How does a binder grip a largely helical surface where greasy side chains lie beside polar and charged ones? It must cover the former closely without stranding the latter away from water. The target here is the anti-sigma-factor antagonist of Thermincola potens, possibly a single domain of it, and the binder is a nanobody. All structures and outcomes come from computation, with nothing measured by experiment.

Target sequence: MCMLQINRAETGETVQISLSGDLDISSVNIFRRCTDDLCSDAREIHFDLSGLEFIDSTGVGALAEMVDLLEGKGYKVKFTNITDDIYEILEIIGLPQWLGEEKFYRQNE

Starting nanobody: QVQLVESGGALVQPGGSLRLSCAASGFTLSGSVVRWYRQAPGKEREWVAGMMLILDMTSYEDSVKGRFTISRDDARNTVYLQMNSLKPEDTAVYYCNVIQLTDYWGQGTQVTVSS

In silico complex, binder last:
Amino acid sequence: MCMLQINRAETGETVQISLSGDLDISSVNIFRRCTDDLCSDAREIHFDLSGLEFIDSTGVGALAEMVDLLEGKGYKVKFTNITDDIYEILEIIGLPQWLGEEKFYRQNE
Amino acid sequence: QVQLVESGGALVQPGGSLRLSCAASGFTLSGSVVRWYRQAPGKEREWVAGMMLILDMTSYEDSVKGRFTISRDDARNTVYLQMNSLKPEDTAVYYCNVIQLTDYWGQGTQVTVSS
């Protein structure tokens, strides 16, 4: 069991948020706060999922809610470096179909 | 055989209500994203509402928020679109779209709102 860790880095108008470990019912509240203090200069939020080891339906729901929140504030949102195992879970639940496949970038893309 | 069948389209007066059905056969809707689209004469098809069934999440186009409600009946393998406070601008053919691994579309059902 891997505790969720979140690293945030800002480069120009892009904020990169890297997730490591498990995103599930025990960790979603940590995730929900990851954008609390965003600078108004940011225009794009990129969630790097390369370190994500597990996600359940609660975690997928939290991703959907975060995109709605951030896009409502005018940010462009992308999910990057998605491993095959994680992408399969997202696809089975329907998240890329729900939010738009153009927001999802698998590893090696 | 995989099928989606829309039903419930009718002629109604402004302010009236209709419930559209999207019934699936040959596959189970669970694990799907279900979307309703509409196309008025001479216009592009537009998204109206959607439901991500596993998460019970719904989303609506701004012009229908508060008037339209999407719901499901798993026992009947069916998704509904409840349309209240109908306006003439809601006149269109309504289509059900289901996405699982393969993209499925129904044939459409006509909704006409006029005096």
């Amino acid at each position: 069991m891997c505790m969720l860790q979140i690293n945030r880095a800002e480069t120009g108008e892009t904020v990169q948020i890297s997730l490591s470990g498990d995103l599930d019912i025990s960790s979603v509240n940590i995730f929900r706060r990851c954008t609390d203090d965003l600078c108004s200069d940011a225009r794009e939020i990129h969630f790097d999922l390369s370190g994500l080891e597990f996600i359940d339906s609660t975690g997928v729901g939290a991703l959907a809610e975060m995109v709605d929140l951030l896009e409502g504030k005018g940010y462009k949102v992308k999910f990057t470096n998605i491993t095959d195992d994680i992408y399969e879970i997202l696809e089975i639940i329907g998240l890329p179909q729900w939010l738009g496949e153009e927001k999802f970038y698998r590893q090696n893309e | 055989q995989v099928q989606l069948v829309e039903s419930g389209g009718a002629l109604v007066q402004p302010g009236g209500s209709l419930r559209l059905s999207c019934a699936a056969s040959g596959f189970t809707l669970s694990g799907s994203v279900v979307r309703w689209y509409r196309q008025a004469p001479g216009k592009e098809r537009e998204w109206v509402a959607g439901m991500m069934l596993i998460l019970d999440m719904t989303s609506y186009e701004d012009s229908v928020k508060g008037r339209f409600t999407i719901s499901r009946d798993d026992a009947r393998n069916t998704v509904y679109l409840q349309m209240n406070s109908l306006k003439p601008e809601d006149t269109a053919v309504y289509y059900c779209n289901v996405i699982q691994l393969t993209d499925y579309w129904g044939q459409g059902t006509q909704v006409t709102v006029s005096s």

Numbering is sequential along each chain rather than by an antibody scheme. Mutations are always in the binder, whose binding loops are CDR1, CDR2 and CDR3. Each variant is made from the running best and compared with it.

Q: What does L55Y do in CDR2?

A: It is expected to hurt. Leu55 rests on the target's Ser57, Val60 and Ile93, whereas the tyrosine variant cannot be placed reliably. The ring may be too large for this helical patch.

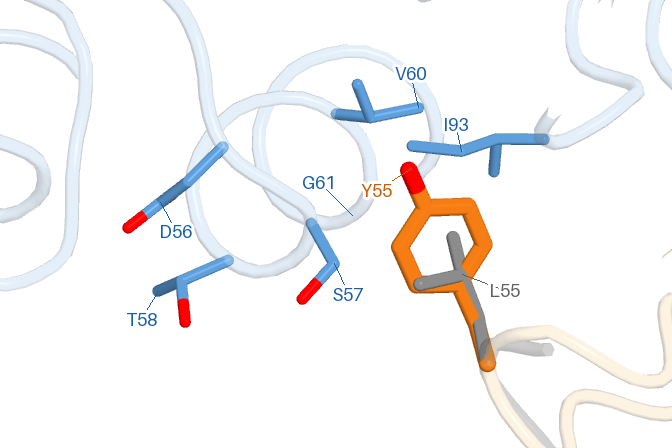
L55Y overlaid on the earlier pose near Ser57, Val60 and Ile93, with the old side chain gray, the new one orange and target residues blue. The close-ups each come from a single predicted structure, whose polar contacts are dashed; the text goes by what most predictions agree on, which may be fewer bonds.

Q: How does S59V fare in the same loop?

A: Predicted affinity is lower. Ser59 lies against the target's Trp98, and with valine the binding arrangement becomes uncertain. A greasy group might seem to suit tryptophan, but this position perhaps needs a small or polar one.

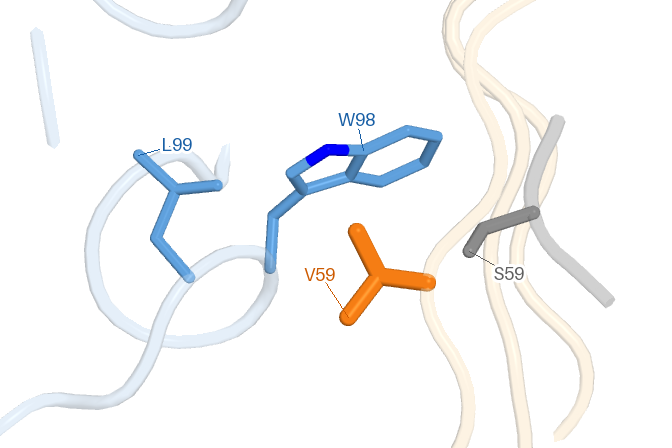
S59V beside the target's Trp98 and Leu99.

Q: What about R35A+M52R, in CDR1 and CDR2?

A: The pair is expected to hurt. Arg35 only grazes the target's Gln97, while Met52 nestles against Leu95 and Trp98; the variant has no dependable pose. Burying a charge there is plausibly costly, though neither mutation is isolated.

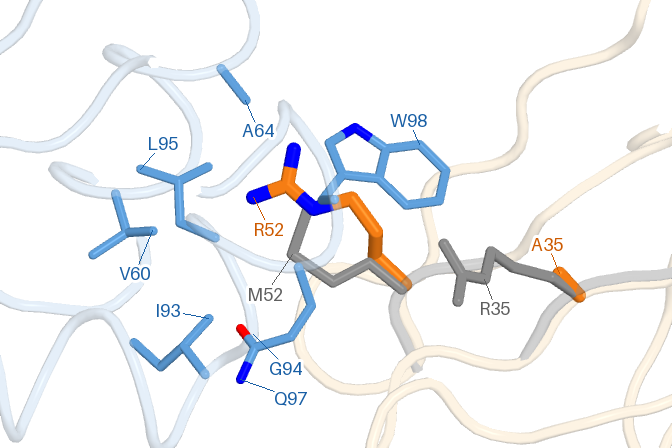
R35A+M52R overlaid on the earlier pose near the target's Leu95, Gln97 and Trp98.

Q: Does L29I in CDR1 matter?

A: Predicted affinity is higher, and this becomes the running best. Neither leucine nor isoleucine steadily touches the target, so contacts do not explain the gain.

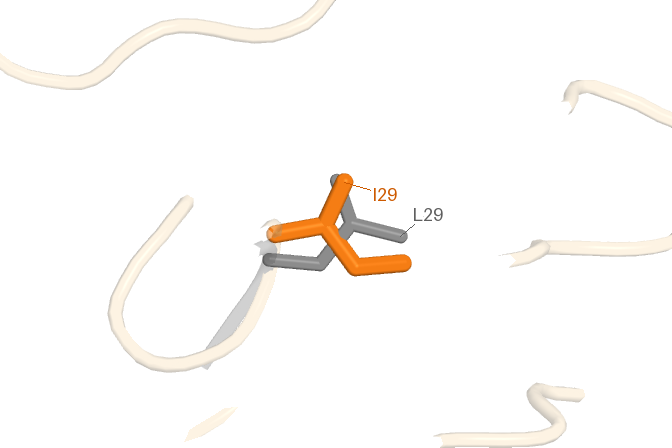
L29I, with no target residue near enough to draw.

Q: What comes of M57Y+I99V, in CDR2 and CDR3?

A: Together they are expected to help, and both are kept. Met57 meets the target's Ala64; Tyr57 also covers Glu65 and Trp98 and hydrogen-bonds to Asp68. Val99 touches Gln97 as Ile99 does. A ring tipped with a hydroxyl seems suited to this mixed surface, but the pair shares the credit.

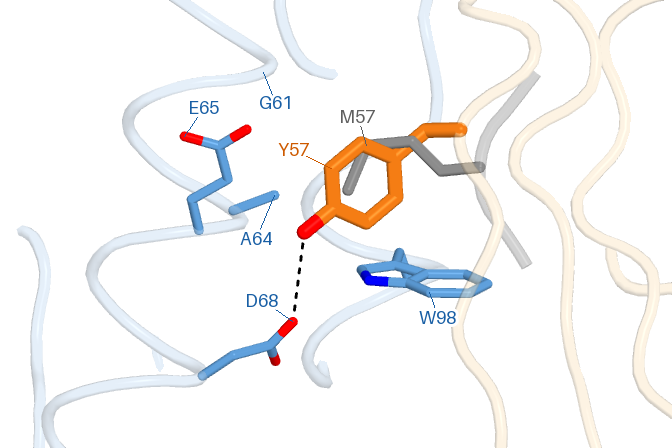
M57Y near the target's Ala64, Glu65, Asp68 and Trp98.

Q: And R35T+S59I?

A: Predicted affinity is far lower. In the running best, Arg35 hydrogen-bonds to the backbone of the target's Gln97 and Ser59 touches Trp98. The variant finds no convincing fit. Threonine may be too short for that bond, and isoleucine may repeat valine's problem at 59.

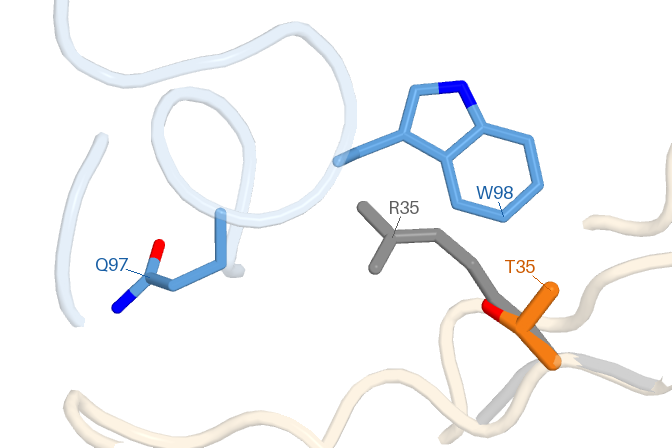
R35T overlaid on the earlier pose beside the target's Gln97 and Trp98.

Q: What happens with V33F+I54Q, in CDR1 and CDR2?

A: This is expected to hurt badly. Val33 sits against the target's Gly94 and Trp98, and Ile54 against Ile92 and Ile93. With the complex now uncertain, either a crowding ring or an amide on a greasy patch could be responsible.

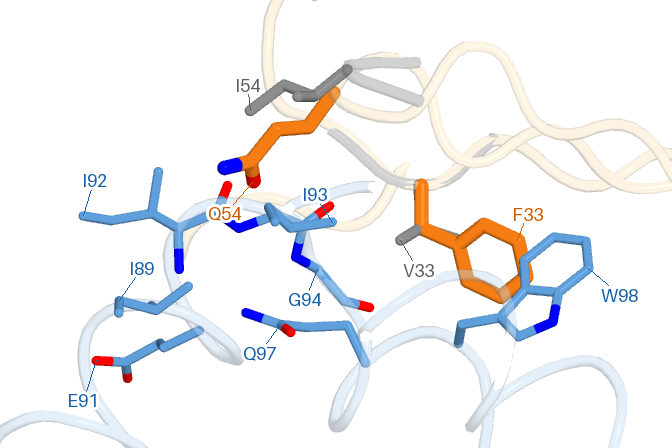
V33F+I54Q overlaid on the earlier pose near the target's Ile92, Ile93, Gly94 and Trp98.

Q: How about G50E+I54F, both in CDR2?

A: Predicted affinity falls steeply. Gly50 just brushes the target's Trp98 and Ile54 contacts Ile92 and Ile93, but the variant has no trustworthy placement. Glutamate adds bulk and charge where there is no side chain, and phenylalanine may fit the isoleucines poorly; their effects cannot be separated.

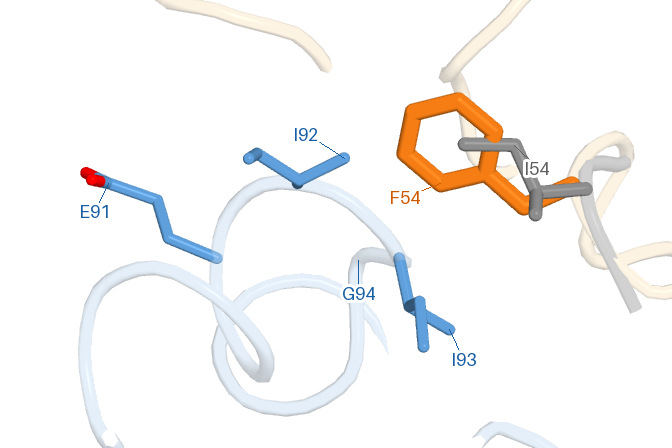
I54F overlaid on the earlier pose beside the target's Ile92 and Ile93.

Q: What does L55I do?

A: It is expected to help, and it joins the running best. Ile55 meets the same target residues as leucine: Ser57, Val60 and Ile93. Nearby, the binder's Tyr57 gains contact with Gly61 but loses its hydrogen bond to Asp68. Branching closer to the backbone may seat the loop more snugly.

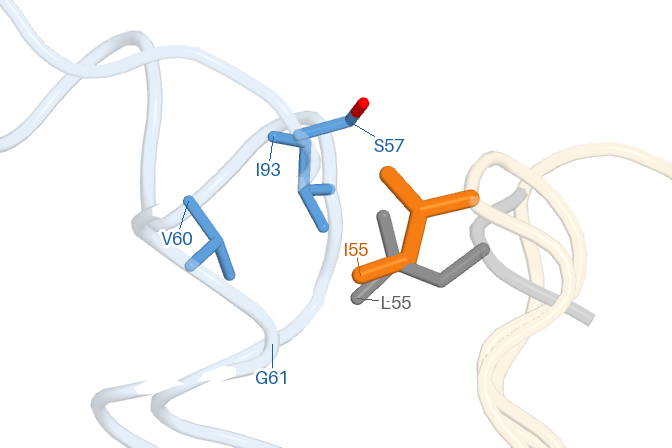
L55I among the target's Ser57, Val60, Gly61 and Ile93.

Q: Where does M52H take the design?

A: To much lower predicted affinity. Methionine lies on the target's Leu95 and Trp98, while histidine leaves the pose unresolved. As with arginine, polarity probably suits this spot less well than a flexible, greasy chain.

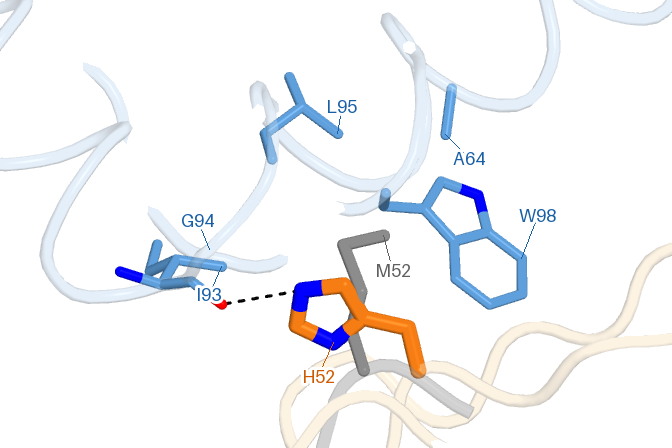
M52H near the target's Leu95 and Trp98.

Q: What follows from V33G+I55L?

A: The combination is expected to hurt considerably. Val33 touches the target's Gly94 and Trp98, and Ile55 touches Ser57, Val60 and Ile93; no reliable arrangement replaces these contacts. Undoing the earlier gain at 55 may contribute, but the role of Gly33 is open.

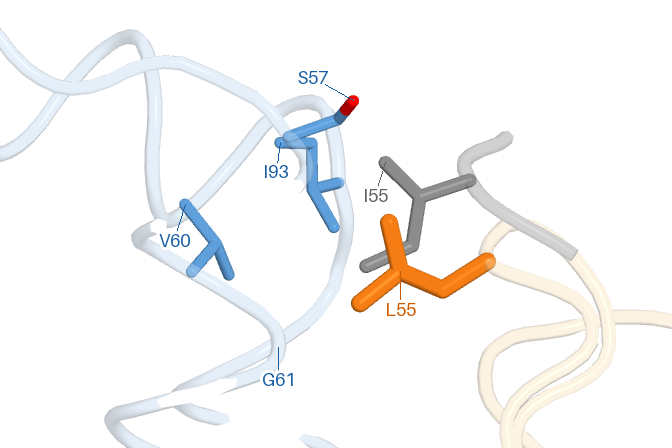
I55L near the target's Ser57, Val60 and Ile93.

Q: And M52H+I55L?

A: Predicted affinity is again far lower. Packing on the target's Leu95 and Trp98, and on Ser57, Val60 and Ile93, gives way to an uncertain complex. Restoring leucine does not rescue histidine, which could account for the loss alone.

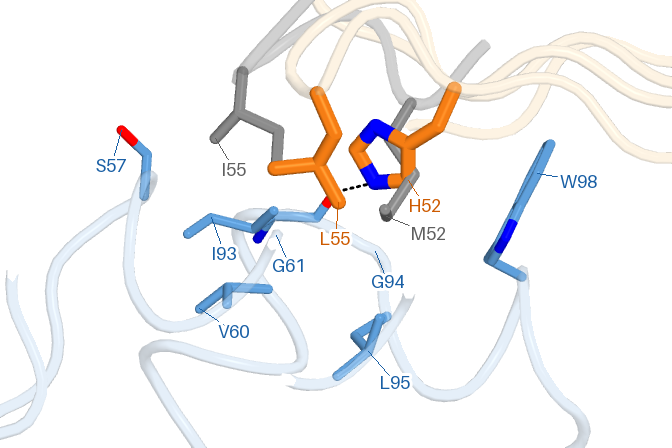
M52H+I55L near the target's Val60, Ile93, Leu95 and Trp98.

Q: What does V33G do by itself?

A: Predicted affinity is essentially unchanged, so the running best stays. Glycine leaves the target's Gly94 and scarcely reaches Trp98. The binder's Arg35 and Val99 now lean on Trp98, and Tyr57 regains its bond to Asp68. However, Arg35 loses its bond to Gln97, Ile54 leaves Ile92, and Tyr57 leaves Gly61. These changes apparently cancel.

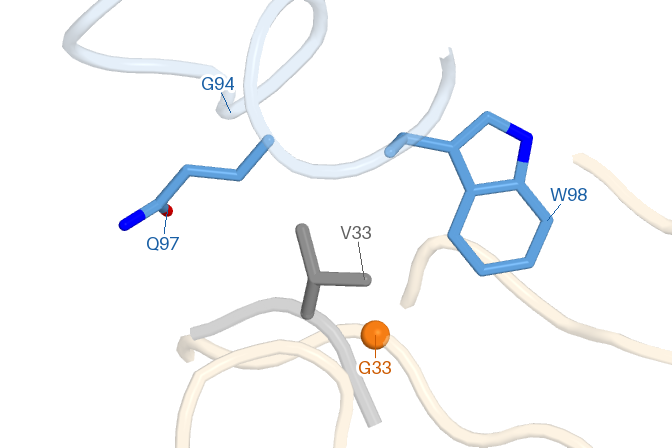
V33G beside the target's Gly94, Gln97 and Trp98.

Q: How does V33M+G50V compare?

A: It is expected to hurt greatly. Val33 and, faintly, Gly50 both touch the target's Trp98, and the variant cannot be positioned with confidence. Enlarging either may crowd that ring.

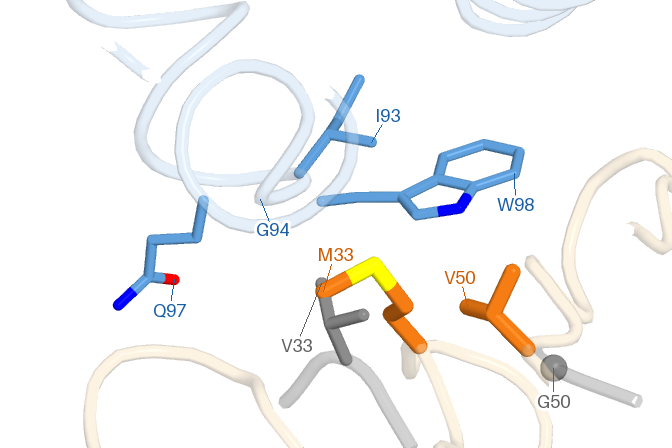
V33M+G50V near the target's Gly94 and Trp98.

Q: What is the effect of Y57M?

A: Predicted affinity is lower. Methionine keeps the target's Gly61, Ala64 and Glu65 but misses Trp98, and the binder's Ile55 slips off Val60. This isolates a benefit of tyrosine, probably from its broad ring, since the running best already lacks the Asp68 bond.

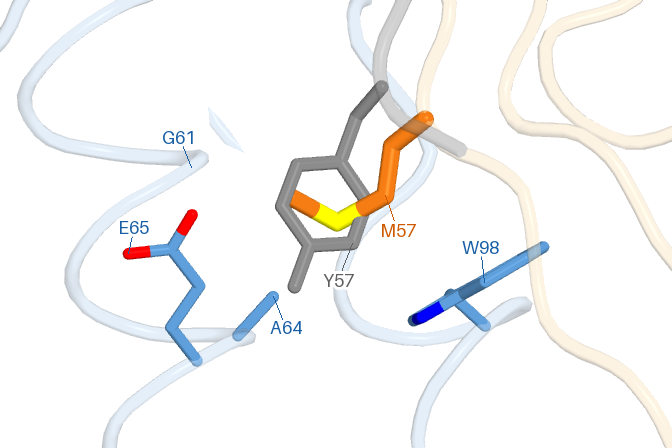
Y57M near the target's Gly61, Ala64, Glu65 and Trp98.

Q: What about G50N?

A: It is expected to hurt severely. Glycine's slight contact with the target's Trp98 gives way to no credible pose. Variants with glutamate, valine and asparagine all fare poorly, suggesting a lack of room or a backbone shape that needs glycine.

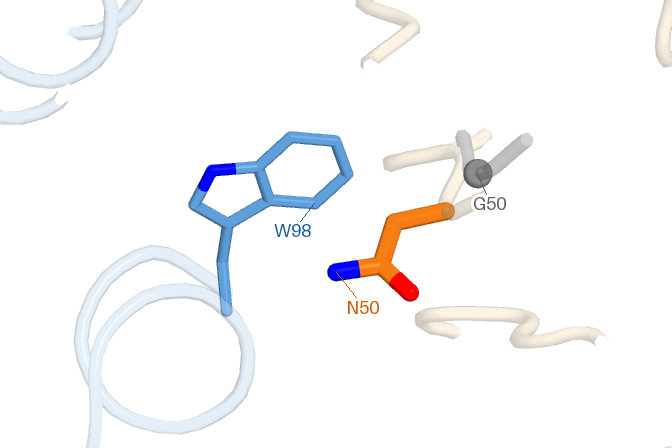
G50N beside the target's Trp98.

Q: What does V33G+L53F bring, across CDR1 and CDR2?

A: Higher predicted affinity, and both mutations enter the running best. Gly33 again gives up the target's Gly94 and hardly meets Trp98, while residue 53 has no steady contact before or after. The binder's Ser32 now packs on Gly94 and hydrogen-bonds to Gln97 through both backbone and side chain. The Arg35 bond to Gln97 is lost, as are the contacts of Ile54 with Ile92 and Tyr57 with Gly61. Since V33G alone is neutral, Phe53 seems to matter, perhaps by shaping the loops together with Gly33.

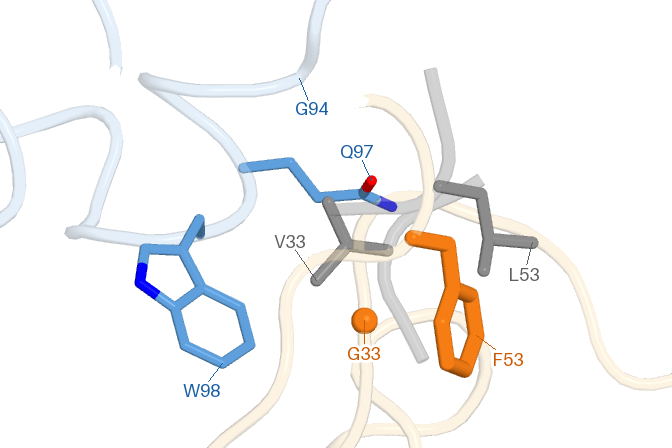
V33G+L53F near the target's Gly94, Gln97 and Trp98.

Q: How does Q100Y fare in CDR3?

A: Predicted affinity drops sharply. Gln100 only skims the target's Gln97, and tyrosine presses against it, but the binder's Ser32 loses its packing and hydrogen bonds there. The new contact appears to displace more valuable ones.

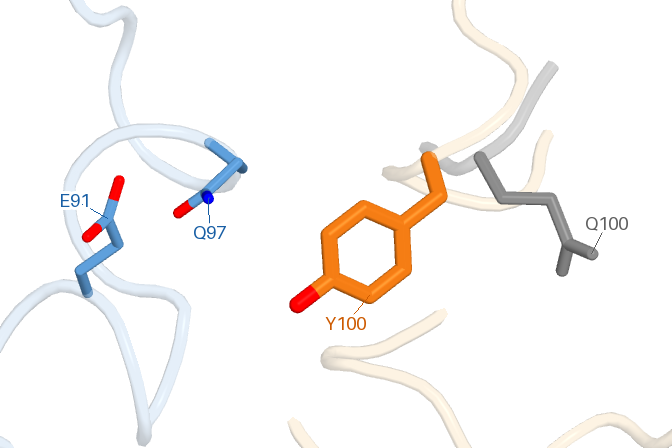
Q100Y near the target's Glu91 and Gln97.

The overall best design carries L29I+V33G+L53F+L55I+M57Y+I99V. Its predicted affinity is far higher than at the start, and its interface is modelled with moderate confidence.

Final nanobody: QVQLVESGGALVQPGGSLRLSCAASGFTISGSGVRWYRQAPGKEREWVAGMMFIIDYTSYEDSVKGRFTISRDDARNTVYLQMNSLKPEDTAVYYCNVVQLTDYWGQGTQVTVSS

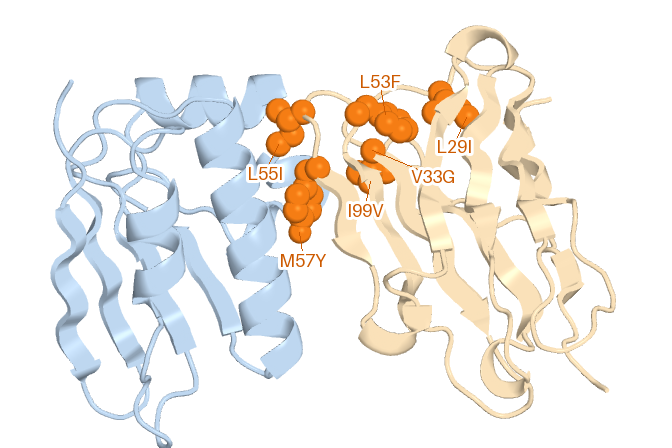
The whole final complex, with the target pale blue, the binder pale orange and side chains that differ from the start as orange spheres.

So what does this target want? The predictions favor an aliphatic CDR2 surface: Met52 on the target's Leu95 and Trp98, Ile54 on Ile93, and Ile55 on Ser57, Val60 and Ile93. Beside it they favor aromatic Tyr57 over Ala64 and Glu65, with Tyr57 and small, polar Ser59 both hydrogen-bonding to Asp68. At the other edge, the binder's Ser32 bonds to Gln97, Arg35 bonds to the backbone of Trp98, and Val99 packs on both. Ile29, and Phe53 paired with Gly33, appear to help indirectly.

The predictions disfavor replacing Gly50, putting polar residues at 52 or branched greasy ones at 59, and placing tyrosine at 55 or 100. Enlarging 33 and replacing Arg35 or Ile54 also look risky, though those mutations are only tested in pairs.